Side-chain replacements in a minibinder against a single-stranded DNA-binding protein

The target was the SSB domain of single-stranded DNA-binding protein 1 from Chlorobaculum tepidum. Its site was a surface of strands and adjoining loops, where charged side chains surrounded a tryptophan.

Target sequence: LNKVMLIGHLGNDPERRETASGQSVVNFTLATSEGFKDSSGNLQERTEWHRIVAWGKLADICSQYLKKGRQVYIEGRLQTRSWDDNKTGDKKYATEIVCTDMQMLG

Starting binder sequence: SLYAELARRARSREDFRRMLKRALRERVEENGLSAPDSELDRAVDFLMLYGDDFDVDDLMDTYVGILRARQ

Folding the sequences together gives this model.
Amino acid sequence: LNKVMLIGHLGNDPERRETASGQSVVNFTLATSEGFKDSSGNLQERTEWHRIVAWGKLADICSQYLKKGRQVYIEGRLQTRSWDDNKTGDKKYATEIVCTDMQMLG
Amino acid sequence: SLYAELARRARSREDFRRMLKRALRERVEENGLSAPDSELDRAVDFLMLYGDDFDVDDLMDTYVGILRARQ
Repeated sequence: LNKVMLIGHLGNDPERRETASGQSVVNFTLATSEGFKDSSGNLQERTEWHRIVAWGKLADICSQYLKKGRQVYIEGRLQTRSWDDNKTGDKKYATEIVCTDMQMLG
Repeated sequence: SLYAELARRARSREDFRRMLKRALRERVEENGLSAPDSELDRAVDFLMLYGDDFDVDDLMDTYVGILRARQ
């Protein structure tokens, strides 16, 4: 099972692009926050940032309706991509969330 | 863009990271807010990976909005 469920706020307006094959794609950032108690019993807050990718009709919907700062529910799967850094030759990794469902909240 | 401007001015990757963290902290403080240092570090690490793909000022504005809602 590879499932991610997030509720958070967009960091940027999604901008739709087209791939060479003509498929719609959109990328945007999402900030999630949660509270927790540390080992001393004190309440803490933690904000995490995620890169979201959506394809096809879902990309079109996201680009049409989502704006920076909006709260959304995102469902998707983790996908790690890699590439070579042309300057150093080091292999770089980034984990994204491929969106499978989106609901606007608030 | 702020990302590109700082990347041009930075003398090393570590210098660039410090510049991004300072910019984020300054944005938070000029809005009358504060943020845990560890949270700033996480945001900067994300920006180091993705900052040239997105408008960093927009991300910072969203972060400020999140911090304001905590009060």

The 71-residue binder met this surface mainly through helix 3, helix 4 and the loop between them. All complexes of target and binder were modelled, and the binding outcomes drawn from them are predictions, not measurements. Each step made replacements in the best binder so far, called the template, and was compared with it.

1. D58->W. In helix 4, D58 lay against target K68 and formed a salt bridge with it. The modelled interface deteriorated sharply, and the binder could no longer be placed reliably. The bulk of tryptophan was a possible cause, though the uncertain structure could not confirm this.

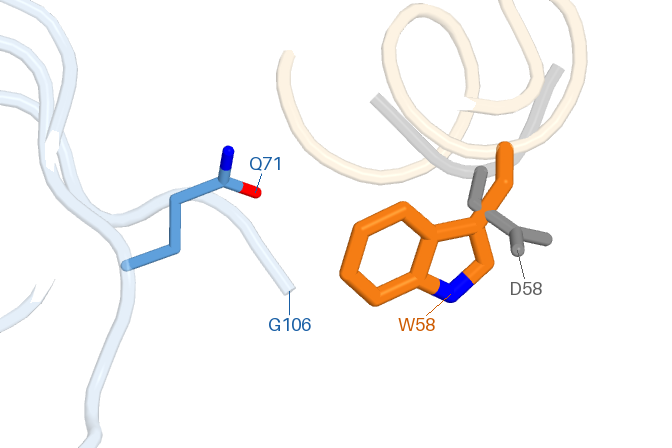
D58->W is shown near target Q71 and G106, with the old binder laid onto the new pose, the old side chain gray, the new one orange and target residues blue. Each close-up shows one of several predicted models, with close polar atoms joined by dashes; only those that persist from model to model count as bonds in the text.

2. T62->V + Y63->H. In helix 4, T62 touched target H9, L10, G11 and W49 and hydrogen-bonded to the L10 backbone, while Y63 rested on target T47 and W49. The pair was predicted to be tolerated, and the template was unchanged. V62 lacked the hydrogen bond but touched target G11, W49 and K68. H63 kept both of the tyrosine's partners and added a hydrogen bond to W49, so gains may have offset losses.

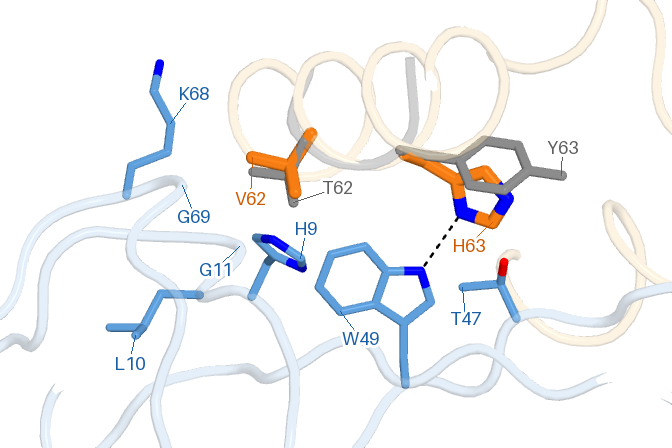
T62->V + Y63->H is shown with target H9, L10, G11, T47, W49 and K68.

3. L59->V + Y63->F. L59, in helix 4, shared a backbone hydrogen bond with target G11 and touched target W49, and Y63 contacted target T47 and W49. The modelled interface held level, leaving the template in place. V59 preserved both interactions, whereas F63 kept only W49. Both replacements were hydrophobic, which probably kept the tryptophan adequately covered.

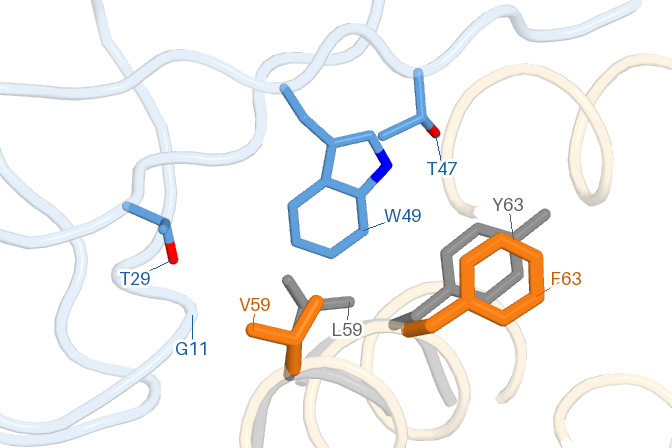
L59->V + Y63->F is shown with target G11, T29, T47 and W49.

4. D53->E. At the end of helix 3, D53 formed a salt bridge with target R51. The modelled interface improved greatly, and this design became the template. E53 kept the bridge, binder D61 settled against target K68, and binder Y50 lost its contacts with target A94 and T95. The extra methylene may have let the charges pair with less strain, although the contacts alone did not explain so large a gain.

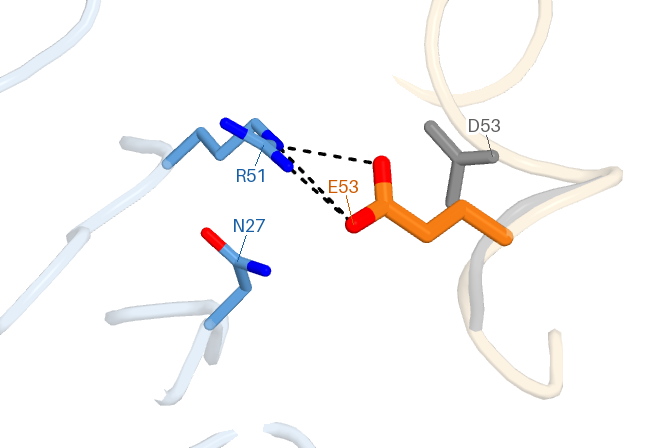
D53->E is shown with target N27 and R51.

5. D55->E + Y63->H. The backbone of loop residue D55 hydrogen-bonded to target N12, and Y63 lay on target T47 and W49. Predicted to be severely damaging, the pair was discarded. E55 had no lasting contact with the target, while H63 behaved as in step 2. The earlier tolerance of histidine pointed toward the loop replacement as the cause, but it was never tested alone.

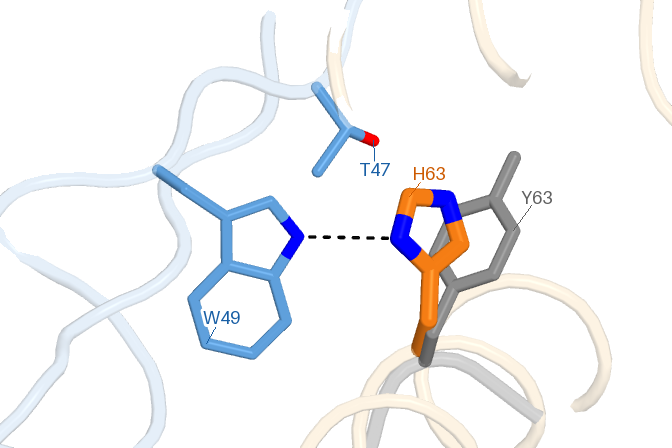
Y63->H is shown with target T47 and W49.

6. E39->D + D58->G. E39, in helix 3, touched target R46 and T47 and hydrogen-bonded to both the backbone and side chain of T47. D58 paired with target K68. The modelled interface improved slightly, and both replacements entered the template. D39 kept its contact and backbone bond with T47, G58 gave up the salt bridge, and binder R42 gained a bond to the T47 backbone. Neither replacement could be credited alone, but the bridge from position 58 appeared dispensable.

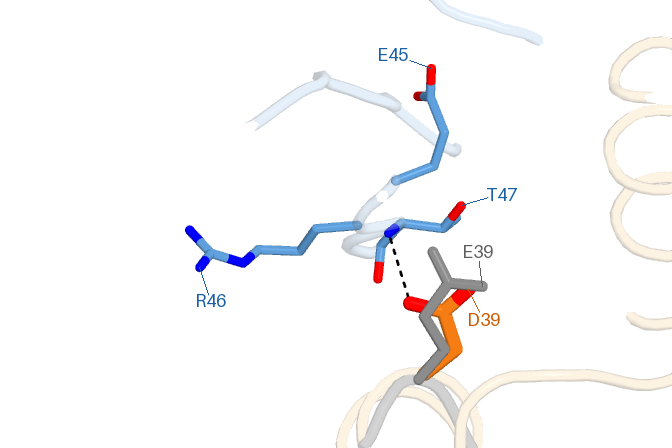
E39->D is shown with target E45, R46 and T47.

7. L59->P + T62->V. L59 and T62 hydrogen-bonded to the backbones of target G11 and L10, respectively, and both touched target W49. The predicted effect was neutral, so the template stood. Both bonds disappeared, but P59 lay against target G11, N12 and W49, and V62 against L10, G11, W49 and K68. Compact packing, and a new salt bridge from binder E53 to target R81, may have compensated.

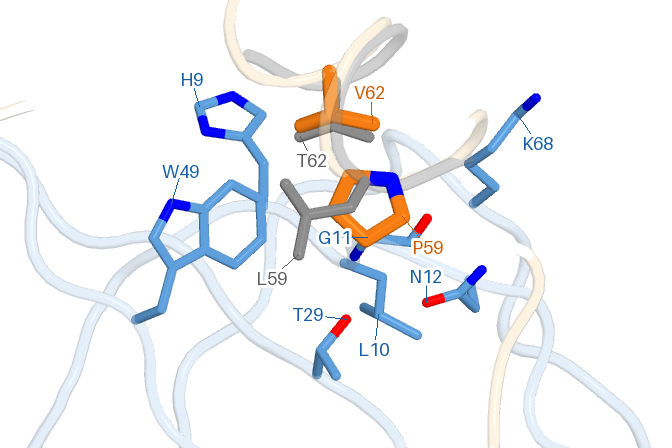
L59->P + T62->V is shown with target L10, G11, N12, W49 and K68.

8. F46->S + T62->L. From helix 3, F46 lay across target T29, W49, H50 and R51, while T62 fitted against target H9, L10, G11 and W49. The modelled interface deteriorated severely, and the pair was dropped. No dependable binding arrangement emerged. Loss of the aromatic ring, crowding by leucine, or both could have been responsible.

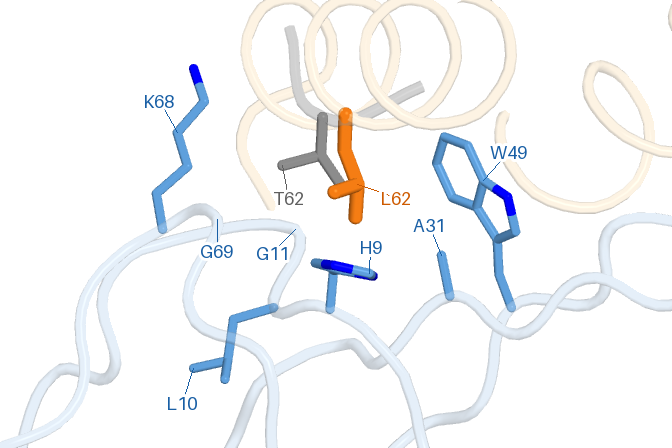
T62->L is shown with target H9, L10, G11, A31, W49 and K68.

9. L59->W + D61->Q. L59 engaged target G11 and W49, and its helix 4 neighbour D61 formed a salt bridge with target K68. The combination was predicted to be damaging and was not kept. W59 touched G11 and W49 and hydrogen-bonded to target T29, but lacked the backbone bond, and Q61 made no stable contact. The lost charge pair or the larger ring probably outweighed the new bond.

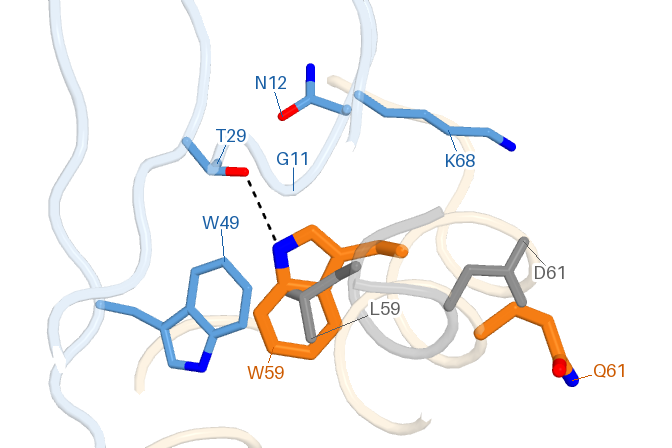
L59->W + D61->Q is shown with target G11, N12, T29, W49 and K68.

10. R42->A. In helix 3, R42 touched target R46 and E48 and hydrogen-bonded to the target T47 backbone. Shortening it was predicted to be tolerated, without displacing the template. A42 only grazed T47. Relief of the repulsion between binder R42 and target R46 may have balanced the lost interactions.

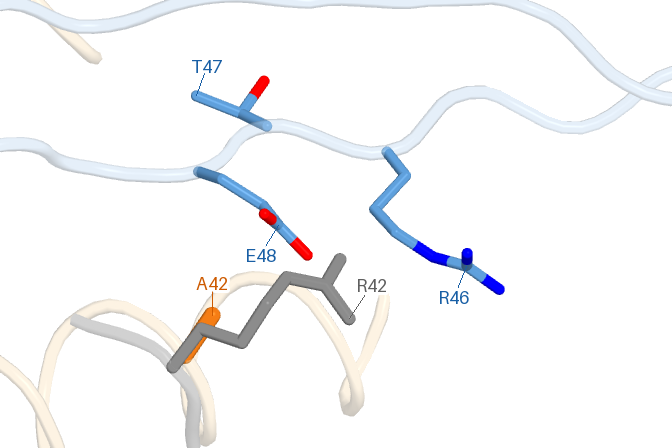
R42->A is shown with target R46, T47 and E48.

11. G58->D + G65->D. Of these helix 4 glycines, G58 brushed target G11 and K68, and G65 had no persistent partner. The modelled interface neither improved nor deteriorated appreciably, and the template was retained. D58 restored the salt bridge to K68, while D65 remained unengaged. Lost packing elsewhere, including that of binder D61 on target K68, may have cancelled any benefit.

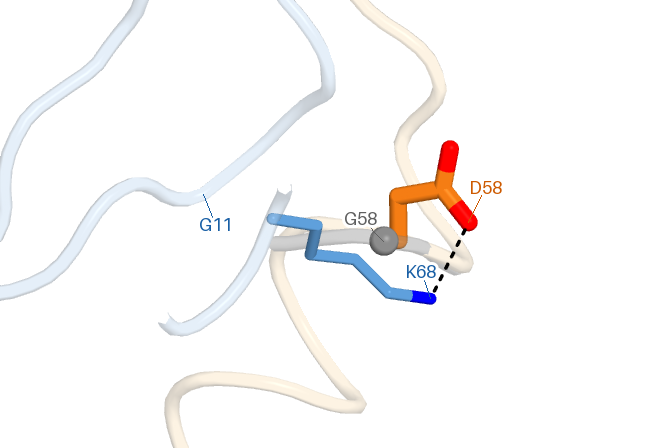
G58->D is shown with target G11 and K68.

12. A43->L + G58->D. A43, in helix 3, scarcely reached target W49, and G58 made only glancing contact with target G11 and K68. The pair was predicted to be advantageous and was carried into the template. L43 packed against W49, binder Y63 regained contact with that ring, and D58 bridged to K68 and touched target N12. Since D58 had brought no net gain in step 11, fuller burial of the tryptophan was the likelier reason, although L43 was not tested alone.

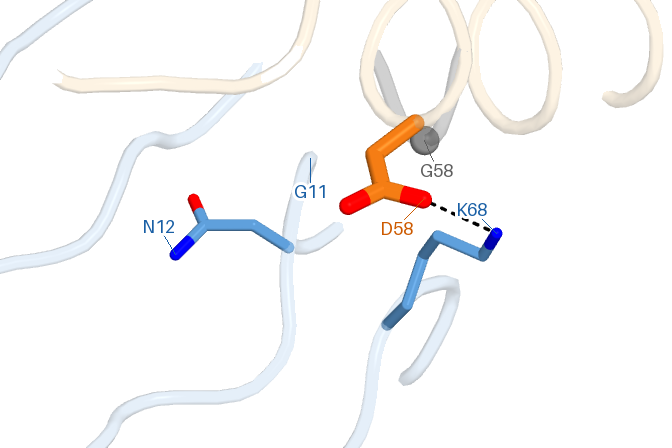
G58->D is shown with target G11, N12 and K68.

13. Y50->F. In helix 3, Y50 leaned on target R51. The modelled interface was essentially unchanged, and the template kept its tyrosine. F50 still met R51 and also reached target A94, suggesting that the hydroxyl contributed little in this design.

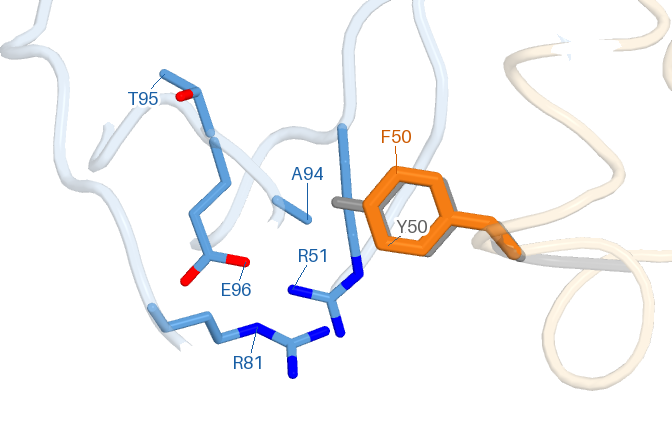
Y50->F is shown with target R51, R81, A94, T95 and E96.

14. L59->Y + Y63->M. Both original residues touched target W49, with L59 also bonded to target G11 and Y63 resting on target T47. The pair was predicted to be strongly damaging and was rejected. The binder's position became too uncertain to assign contacts. As in step 9, a large ring at position 59 may have fitted poorly, but methionine could also have contributed.

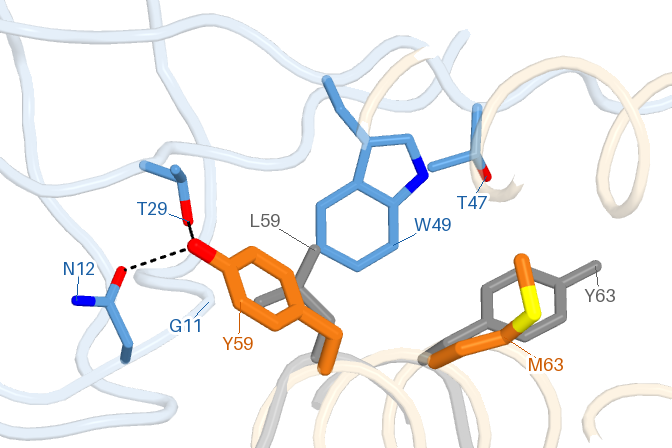
L59->Y + Y63->M is shown with target G11, N12, T29, T47 and W49.

15. R13->E + Y63->F. R13, in helix 2, sat near the similarly charged target K92, and Y63 touched target T47 and W49. Little changed in predicted binding, and the template stayed. E13 formed a salt bridge with K92, while F63 again kept only W49. The charge reversal may have been worth little at the edge of the site, or been offset by lost packing.

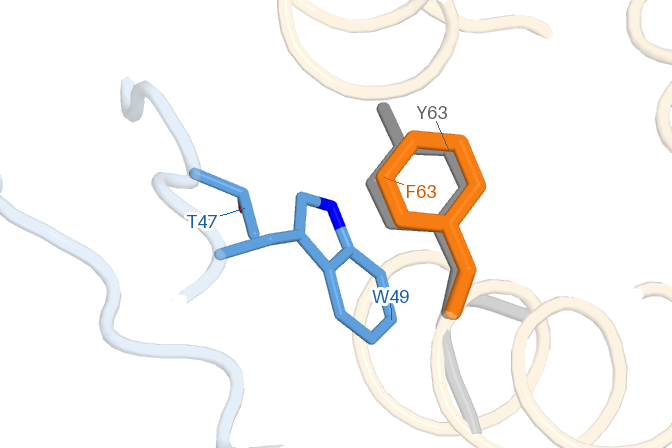
Y63->F is shown with target T47 and W49.

16. L59->F + T62->Q. L59 and T62 held helix 4 against target W49 and the target backbone at L10 and G11. The modelled interface deteriorated greatly, and neither replacement was kept. No trustworthy placement of the binder remained. Both new side chains were larger, so crowding against the target backbone was a plausible cause.

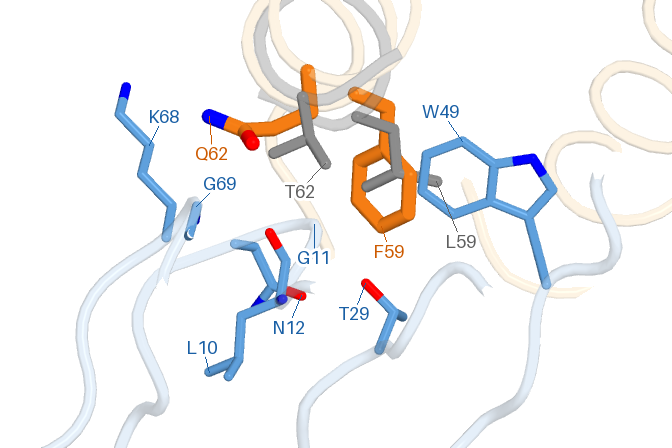
L59->F + T62->Q is shown with target L10, G11, N12, T29, W49 and K68.

17. R42->Q + L59->Q. R42 contacted target R46, T47 and E48, and L59 engaged target G11 and W49. The modelled interface deteriorated, so the template was retained. Q42 touched E48 and hydrogen-bonded to the W49 backbone, while Q59 bonded to target G11 and T29 and still touched W49. Given the tolerance of alanine at position 42, the cost of burying a polar amide at 59 seemed the likelier explanation.

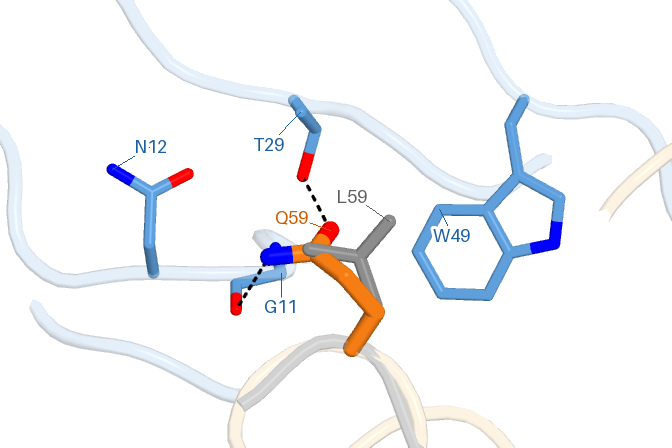
L59->Q is shown with target G11, N12, T29 and W49.

18. F46->S. The ring of F46 spanned target T29, W49, H50 and R51. This single replacement was predicted to be severely damaging and was discarded. S46 retained only a faint contact with W49, probably leaving a gap at the centre of the interface. The same loss could have been enough to explain step 8.

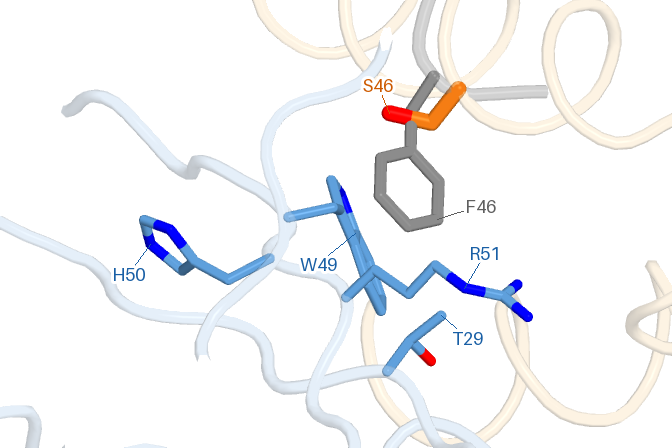
F46->S is shown with target T29, W49, H50 and R51.

The best design was the template from step 12, whose predicted binding was far better than that of the starting binder and whose interface was modelled with confidence. It carried E39->D + A43->L + D53->E, position 58 having returned to aspartate.

Final binder sequence: SLYAELARRARSREDFRRMLKRALRERVEENGLSAPDSDLDRLVDFLMLYGDEFDVDDLMDTYVGILRARQ

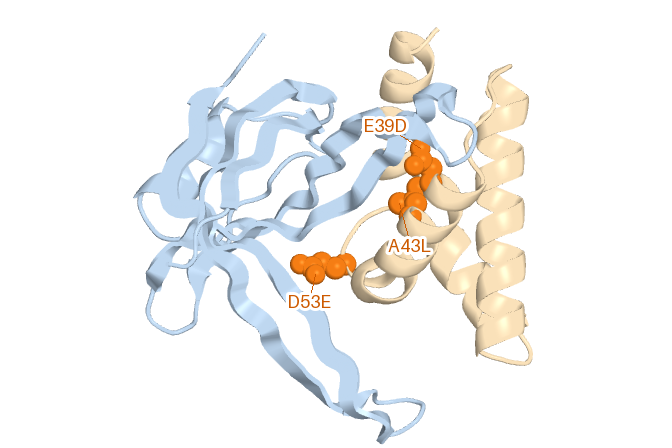
The final complex is shown with the target pale blue, the binder pale orange and the side chains that differ from the start as orange spheres.

The predictions favored a hydrophobic cluster around target W49, built from binder F46 together with L43, L59, T62 and Y63. Position 46 depended on its large nonpolar ring. Compact residues suited positions 59 and 62, beside the target backbone: leucine, valine or proline at 59, and threonine or valine at 62. Position 63 accepted other aromatic rings in some combinations.

Around this core, the predictions favored acidic side chains facing the target's basic ones, most clearly glutamate at 53 for target R51. The best design also kept aspartates at 58 and 61 for target K68, and F54 and D55 in its loop, while positions 13, 42 and 50 allowed some variation. The clearest thing to avoid was serine at 46, along with tryptophan at 58. Evidence from paired replacements also argued against aromatic rings or glutamine at 59, larger side chains at 62, loss of the charge at 61 and glutamate at 55.